Client: The target is a DUF6483 family protein from Clostridiaceae: MLTDDFIIEQSMMIIRFLKTALISPGGGFIEEVEDIPFQSPQLEIKKELESLMKQKEYCQAEDLLYEQLEQEESDDNLCLGLWFYNRLLGEDEKTMEEHNFGKDEILAGLKELESKKIDF

The starting nanobody is: QVQLVESGGGSVQAGGSLRLSCAASGKLSSFPGVGWFRQAPGKEREGVAALNTKDGSTYYADSVKGRFTVSLDNAKNTVYLQMNSLKPEDTALYYCAAFRGHRQDFLNPNNYVYWGQGTQVTVSA

Consultant: Every structure and binding verdict here comes from computation, not experiment.

Client: In the first trial, does H102M make a better or a worse binder? Numbered sequentially, the binder's His102 sits in CDR3, touching the target's Ala108 and Glu112 and making a backbone hydrogen bond to Glu105.

Consultant: A better one, as predicted, so it becomes the reference. Met102 bonds through the backbone to Glu62 instead and adds contacts with the target's Tyr66 and Gly109. Its flexible, nonpolar chain probably fits this helical surface better.

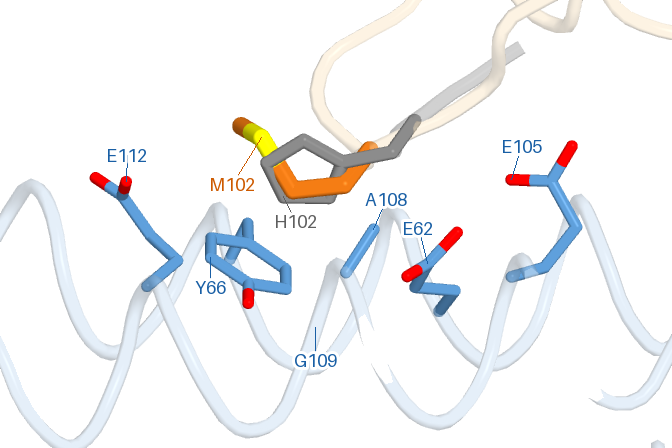
H102M near the target's Glu62, Tyr66 and Gly109, with the old side chain gray, the new orange and target residues blue. The close-ups each come from a single predicted structure, whose polar contacts are dashed; a bond that most other predictions lack is treated as absent in the text.

Client: Is the binder improved by R100D with Y114R? Both CDR3 residues touch the target's Asp63; Arg100 also lies against Tyr66 and Glu67 and salt-bridges Glu70.

Consultant: It appears not; predicted binding worsens sharply, with no reliable docking. Aspartate may be repelled by these acids, though either swap could be responsible.

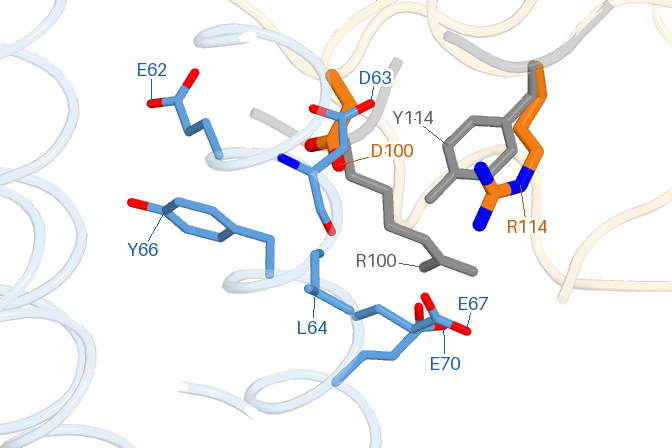
R100D and Y114R overlaid on the earlier pose, near the target's Asp63 and Glu70.

Client: Tell me plainly whether R100N alone, replacing that Glu70 partner, helps or harms.

Consultant: It harms predicted binding greatly, leaving the pose uncertain. Even a neutral replacement fares badly, suggesting that arginine's charge and reach matter.

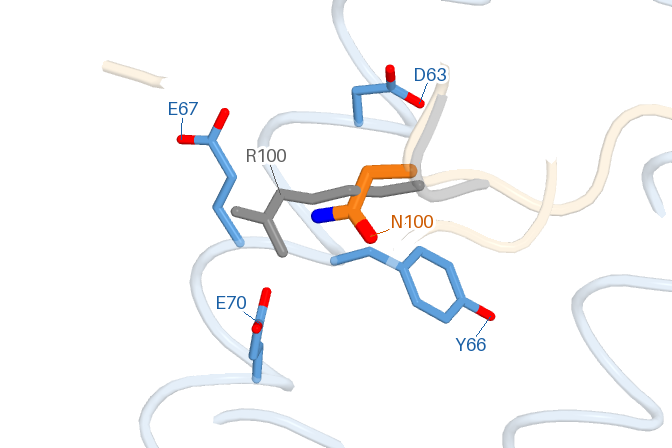
R100N beside the target's Asp63, Tyr66, Glu67 and Glu70.

Client: Explain what G101R does. The binder's Gly101 makes a backbone hydrogen bond to the target's Asp63.

Consultant: It severely impairs modelled binding, and no convincing pose emerges. Despite the nearby acids, there is probably no room for arginine.

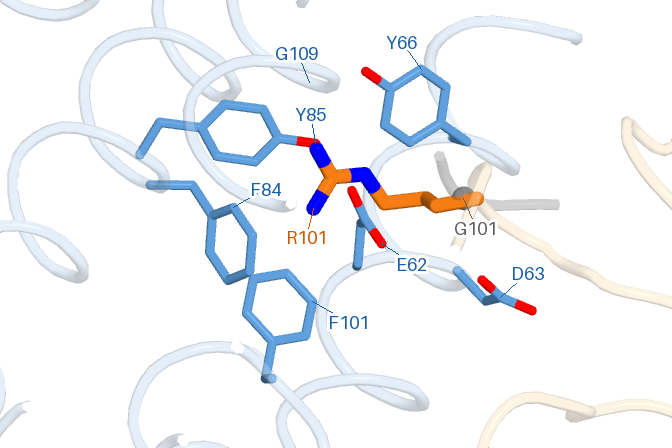
G101R overlaid on the earlier pose, near the target's Glu62, Asp63 and Tyr66.

Client: Relative to the reference, is F99Y with R103D tighter or looser? In CDR3, Phe99 grazes the target's Asp63, while Arg103 salt-bridges Glu62 and Asp63, touches Glu105 and hydrogen-bonds to Cys59's backbone.

Consultant: Far looser, by prediction, with no dependable placement. Reversing the charge beside three acids is the likelier cause, but the swaps aren't separated.

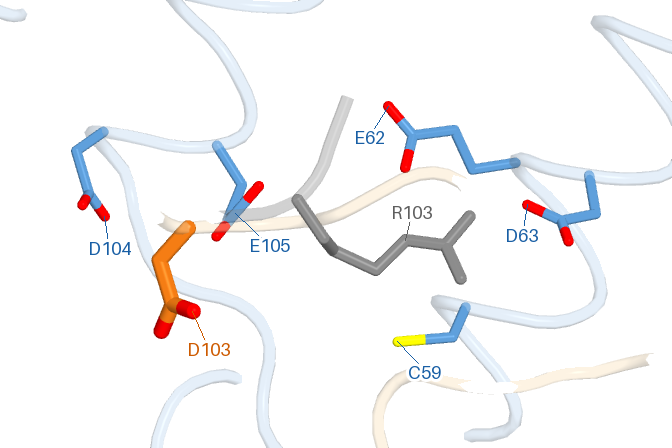
R103D overlaid on the earlier pose, near the target's Glu62, Asp63 and Glu105.

Client: Do Q104S and N110G together make a better or a worse binder? In CDR3, Gln104 has a backbone hydrogen bond to the target's Glu105, and Asn110 rests on the target's Asn100.

Consultant: A better one in the model, and both carry forward. The new residues only brush the target, and the binder's Asn111 loses a hydrogen bond to Asn100, but Arg103 gains contact with the target's Phe101. Smaller side chains may let the loop settle; neither swap earns sole credit.

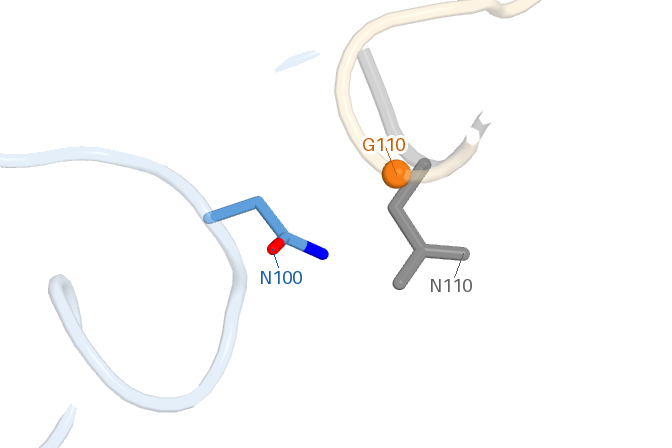
N110G beside the target's Asn100.

Client: Is the binder improved by F99M with S104K? Its Phe99 and Ser104 only skim the target's Asp63 and Glu105, respectively.

Consultant: It appears not; computed binding is much worse and the docking unreliable. Such light contacts don't explain that, though either swap might disturb the loop's shape.

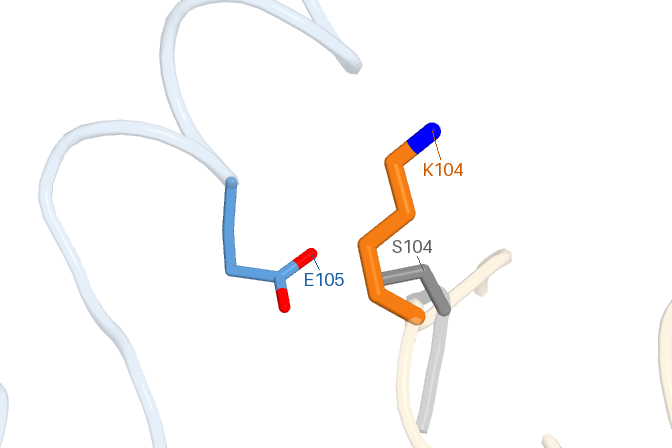
S104K overlaid on the earlier pose, beside the target's Glu105.

Client: Does F99Y with N111I help or harm? The binder's Phe99 grazes the target's Asp63, and its Asn111, also in CDR3, grazes Cys59 and Asn100.

Consultant: It harms predicted binding badly, and no clear pose remains. A branched isoleucine could crowd the loop, but F99Y appears in an earlier losing pair too, so the cause is unresolved.

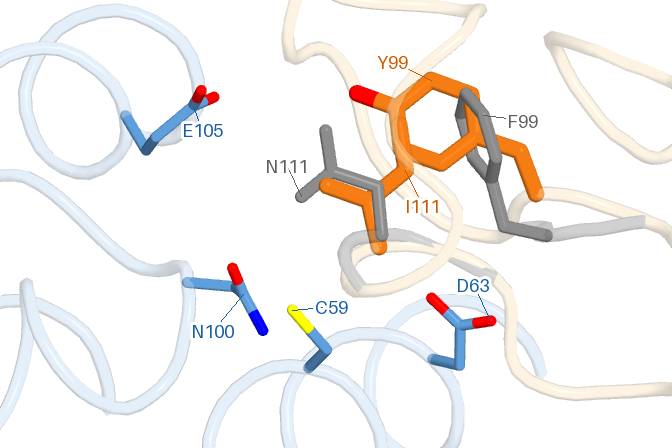
N111I and F99Y overlaid on the earlier pose, near the target's Cys59, Asp63 and Asn100.

Client: Explain what returning to histidine with M102H does. The binder's Met102 touches the target's Tyr66, Gly109 and Glu112, with a backbone bond to Glu62.

Consultant: It strongly impairs predicted binding. Histidine docks in the starting design but not reliably here, so the loop carrying Ser104 and Gly110 may depend more on methionine.

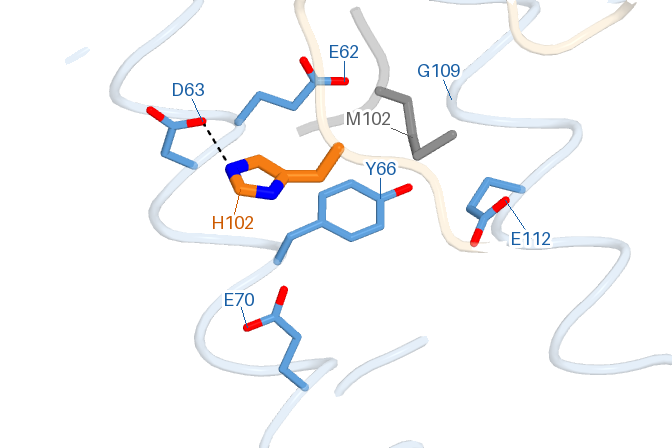
M102H near the target's Glu62, Tyr66, Gly109 and Glu112.

Client: Is R100P with R103K tighter or looser than the reference? These binder arginines supply salt bridges to the target's Glu70, Glu62 and Asp63.

Consultant: Much looser, as modelled, without a trustworthy pose. Proline removes a charge and a backbone NH, while lysine keeps its charge but offers fewer hydrogen bonds. This pair cannot show whether lysine alone would do.

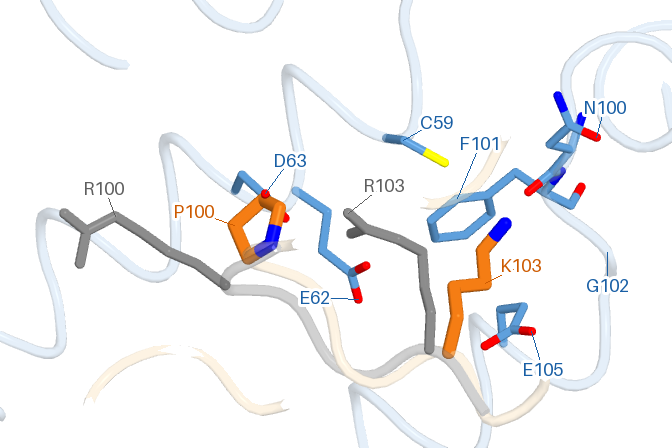
R103K and R100P overlaid on the earlier pose, near the target's Glu62 and Asp63.

Client: Does N111S make a better or a worse binder? Its Asn111 has only faint contact with the target's Cys59 and Asn100.

Consultant: A far better one, by prediction, and the new reference. Ser111 touches those residues just as lightly, but the binder's Ser104 gains a backbone hydrogen bond to the target's Glu105. The benefit seems indirect, perhaps from a less crowded loop.

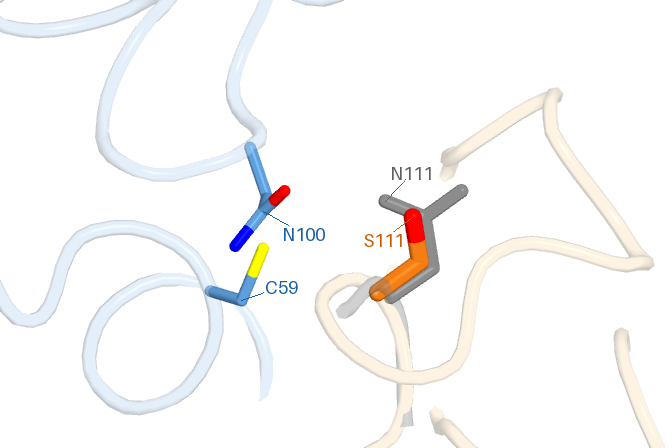
N111S beside the target's Cys59 and Asn100.

Client: Is the binder improved by G110S? Its Gly110 also just brushes the target's Cys59 and Asn100.

Consultant: It appears not; predicted binding worsens greatly. Ser110 presses on Asn100 and Ser111 hydrogen-bonds to it, but Ser104 loses its bond to Glu105, and the binder's Val113 leaves Cys59. A side chain here may push the loop out of position.

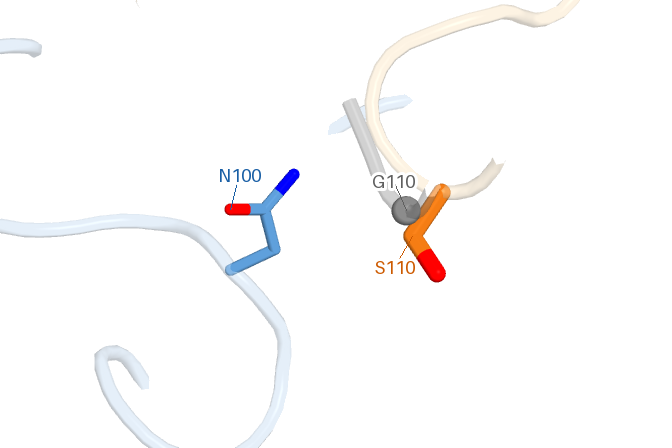
G110S beside the target's Asn100.

Client: Tell me whether R100P with G101L helps or harms. Both original residues make backbone bonds to the target's Asp63, and Arg100 pairs with Glu70.

Consultant: It harms computed binding severely, leaving the docking uncertain. Lost charge at 100 and added bulk at 101 are both plausible causes, consistent with the single swaps.

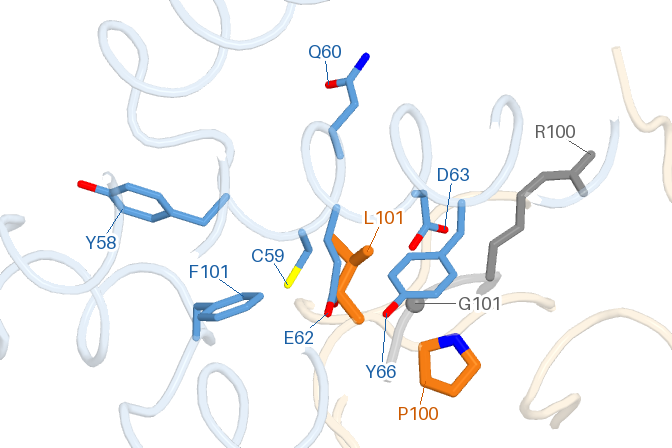
R100P and G101L overlaid on the earlier pose, near the target's Glu62, Asp63 and Tyr66.

Client: Explain what P32H in CDR1 and S57I in CDR2 do together. Neither original residue consistently touches the target.

Consultant: They enhance predicted binding, and both join the reference. Neither new residue makes steady contact, while Met102 loses the target's Tyr66 and Ser104 loses its bond to Glu105. The contacts don't explain this gain.

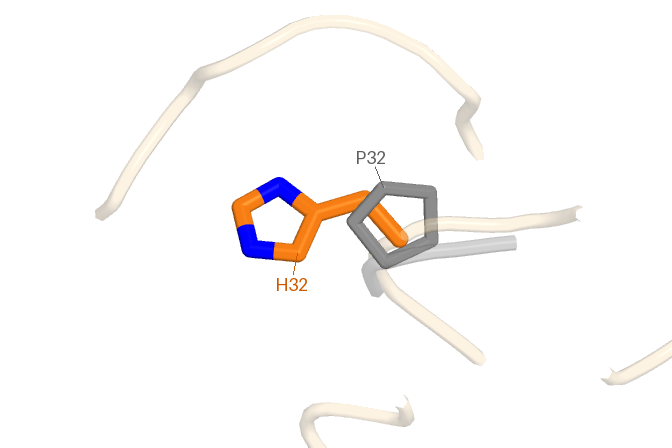
P32H, with no target residue close enough to draw.

Client: Is R103L tighter or looser than the reference? Besides pairing with the target's Glu62 and Asp63, Arg103 contacts Cys59, Phe101 and Glu105.

Consultant: Far looser in the prediction, with no credible pose. Leucine can form neither salt bridges nor side-chain hydrogen bonds, so nonpolar bulk alone seems insufficient.

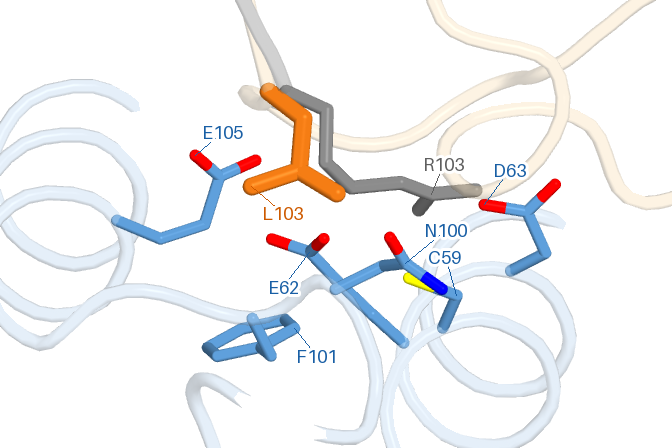
R103L overlaid on the earlier pose, near the target's Cys59, Glu62, Asp63 and Phe101.

Client: Does Y114W make a better or a worse binder? Its Tyr114 rests against the target's Asp63.

Consultant: A worse one, as computed. Trp114 only skims Asp63 and Glu67, although Met102 regains Tyr66. The larger ring probably sits less snugly.

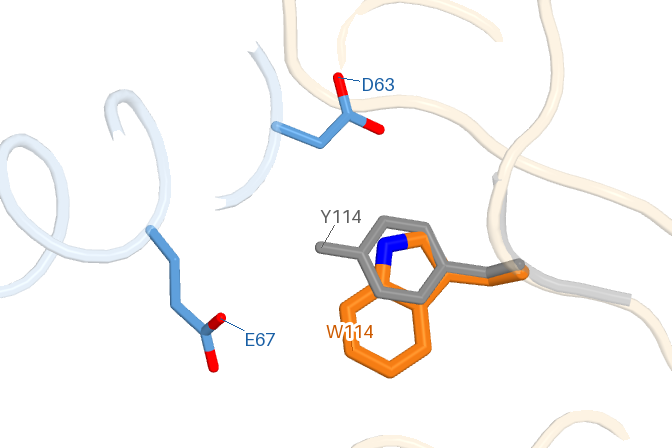
Y114W beside the target's Asp63 and Glu67.

Client: Which design is best overall?

Consultant: The one carrying P32H, S57I, H102M, Q104S, N110G and N111S. It is predicted to bind far better than the start, with a confidently modelled interface: QVQLVESGGGSVQAGGSLRLSCAASGKLSSFHGVGWFRQAPGKEREGVAALNTKDGITYYADSVKGRFTVSLDNAKNTVYLQMNSLKPEDTALYYCAAFRGMRSDFLNPGSYVYWGQGTQVTVSA

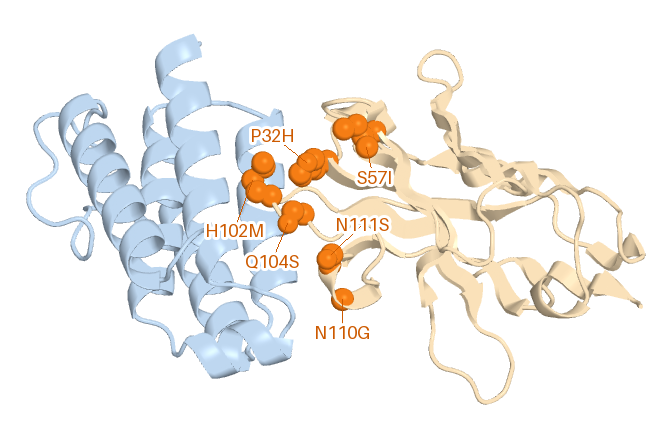
The final complex, target pale blue and binder pale orange, with changed side chains as orange spheres.

Client: What does this target want from a binder?

Consultant: The predictions favor a CDR3 that meets its acidic helices with two arginines: Arg100 for Glu70, and Arg103 for Glu62 and Asp63. Between them, they favor tiny Gly101 and flexible Met102, which lies against the target's Ala108, Gly109 and Glu112. The binder's Val113 and Tyr114 also cover Asp63, while its Lys54 pairs with Glu112, Ser30 bonds to Glu70, and Asn108 bonds to the target's Asn100.

Small residues are favored at binder positions 110 and 111, and Ser104 accompanies them, though it never arrives alone. The predictions argue against losing either arginine, adding bulk at 101 or 110, restoring His102 or putting tryptophan at 114. Keeping Phe99 is prudent, although the evidence comes only from paired swaps.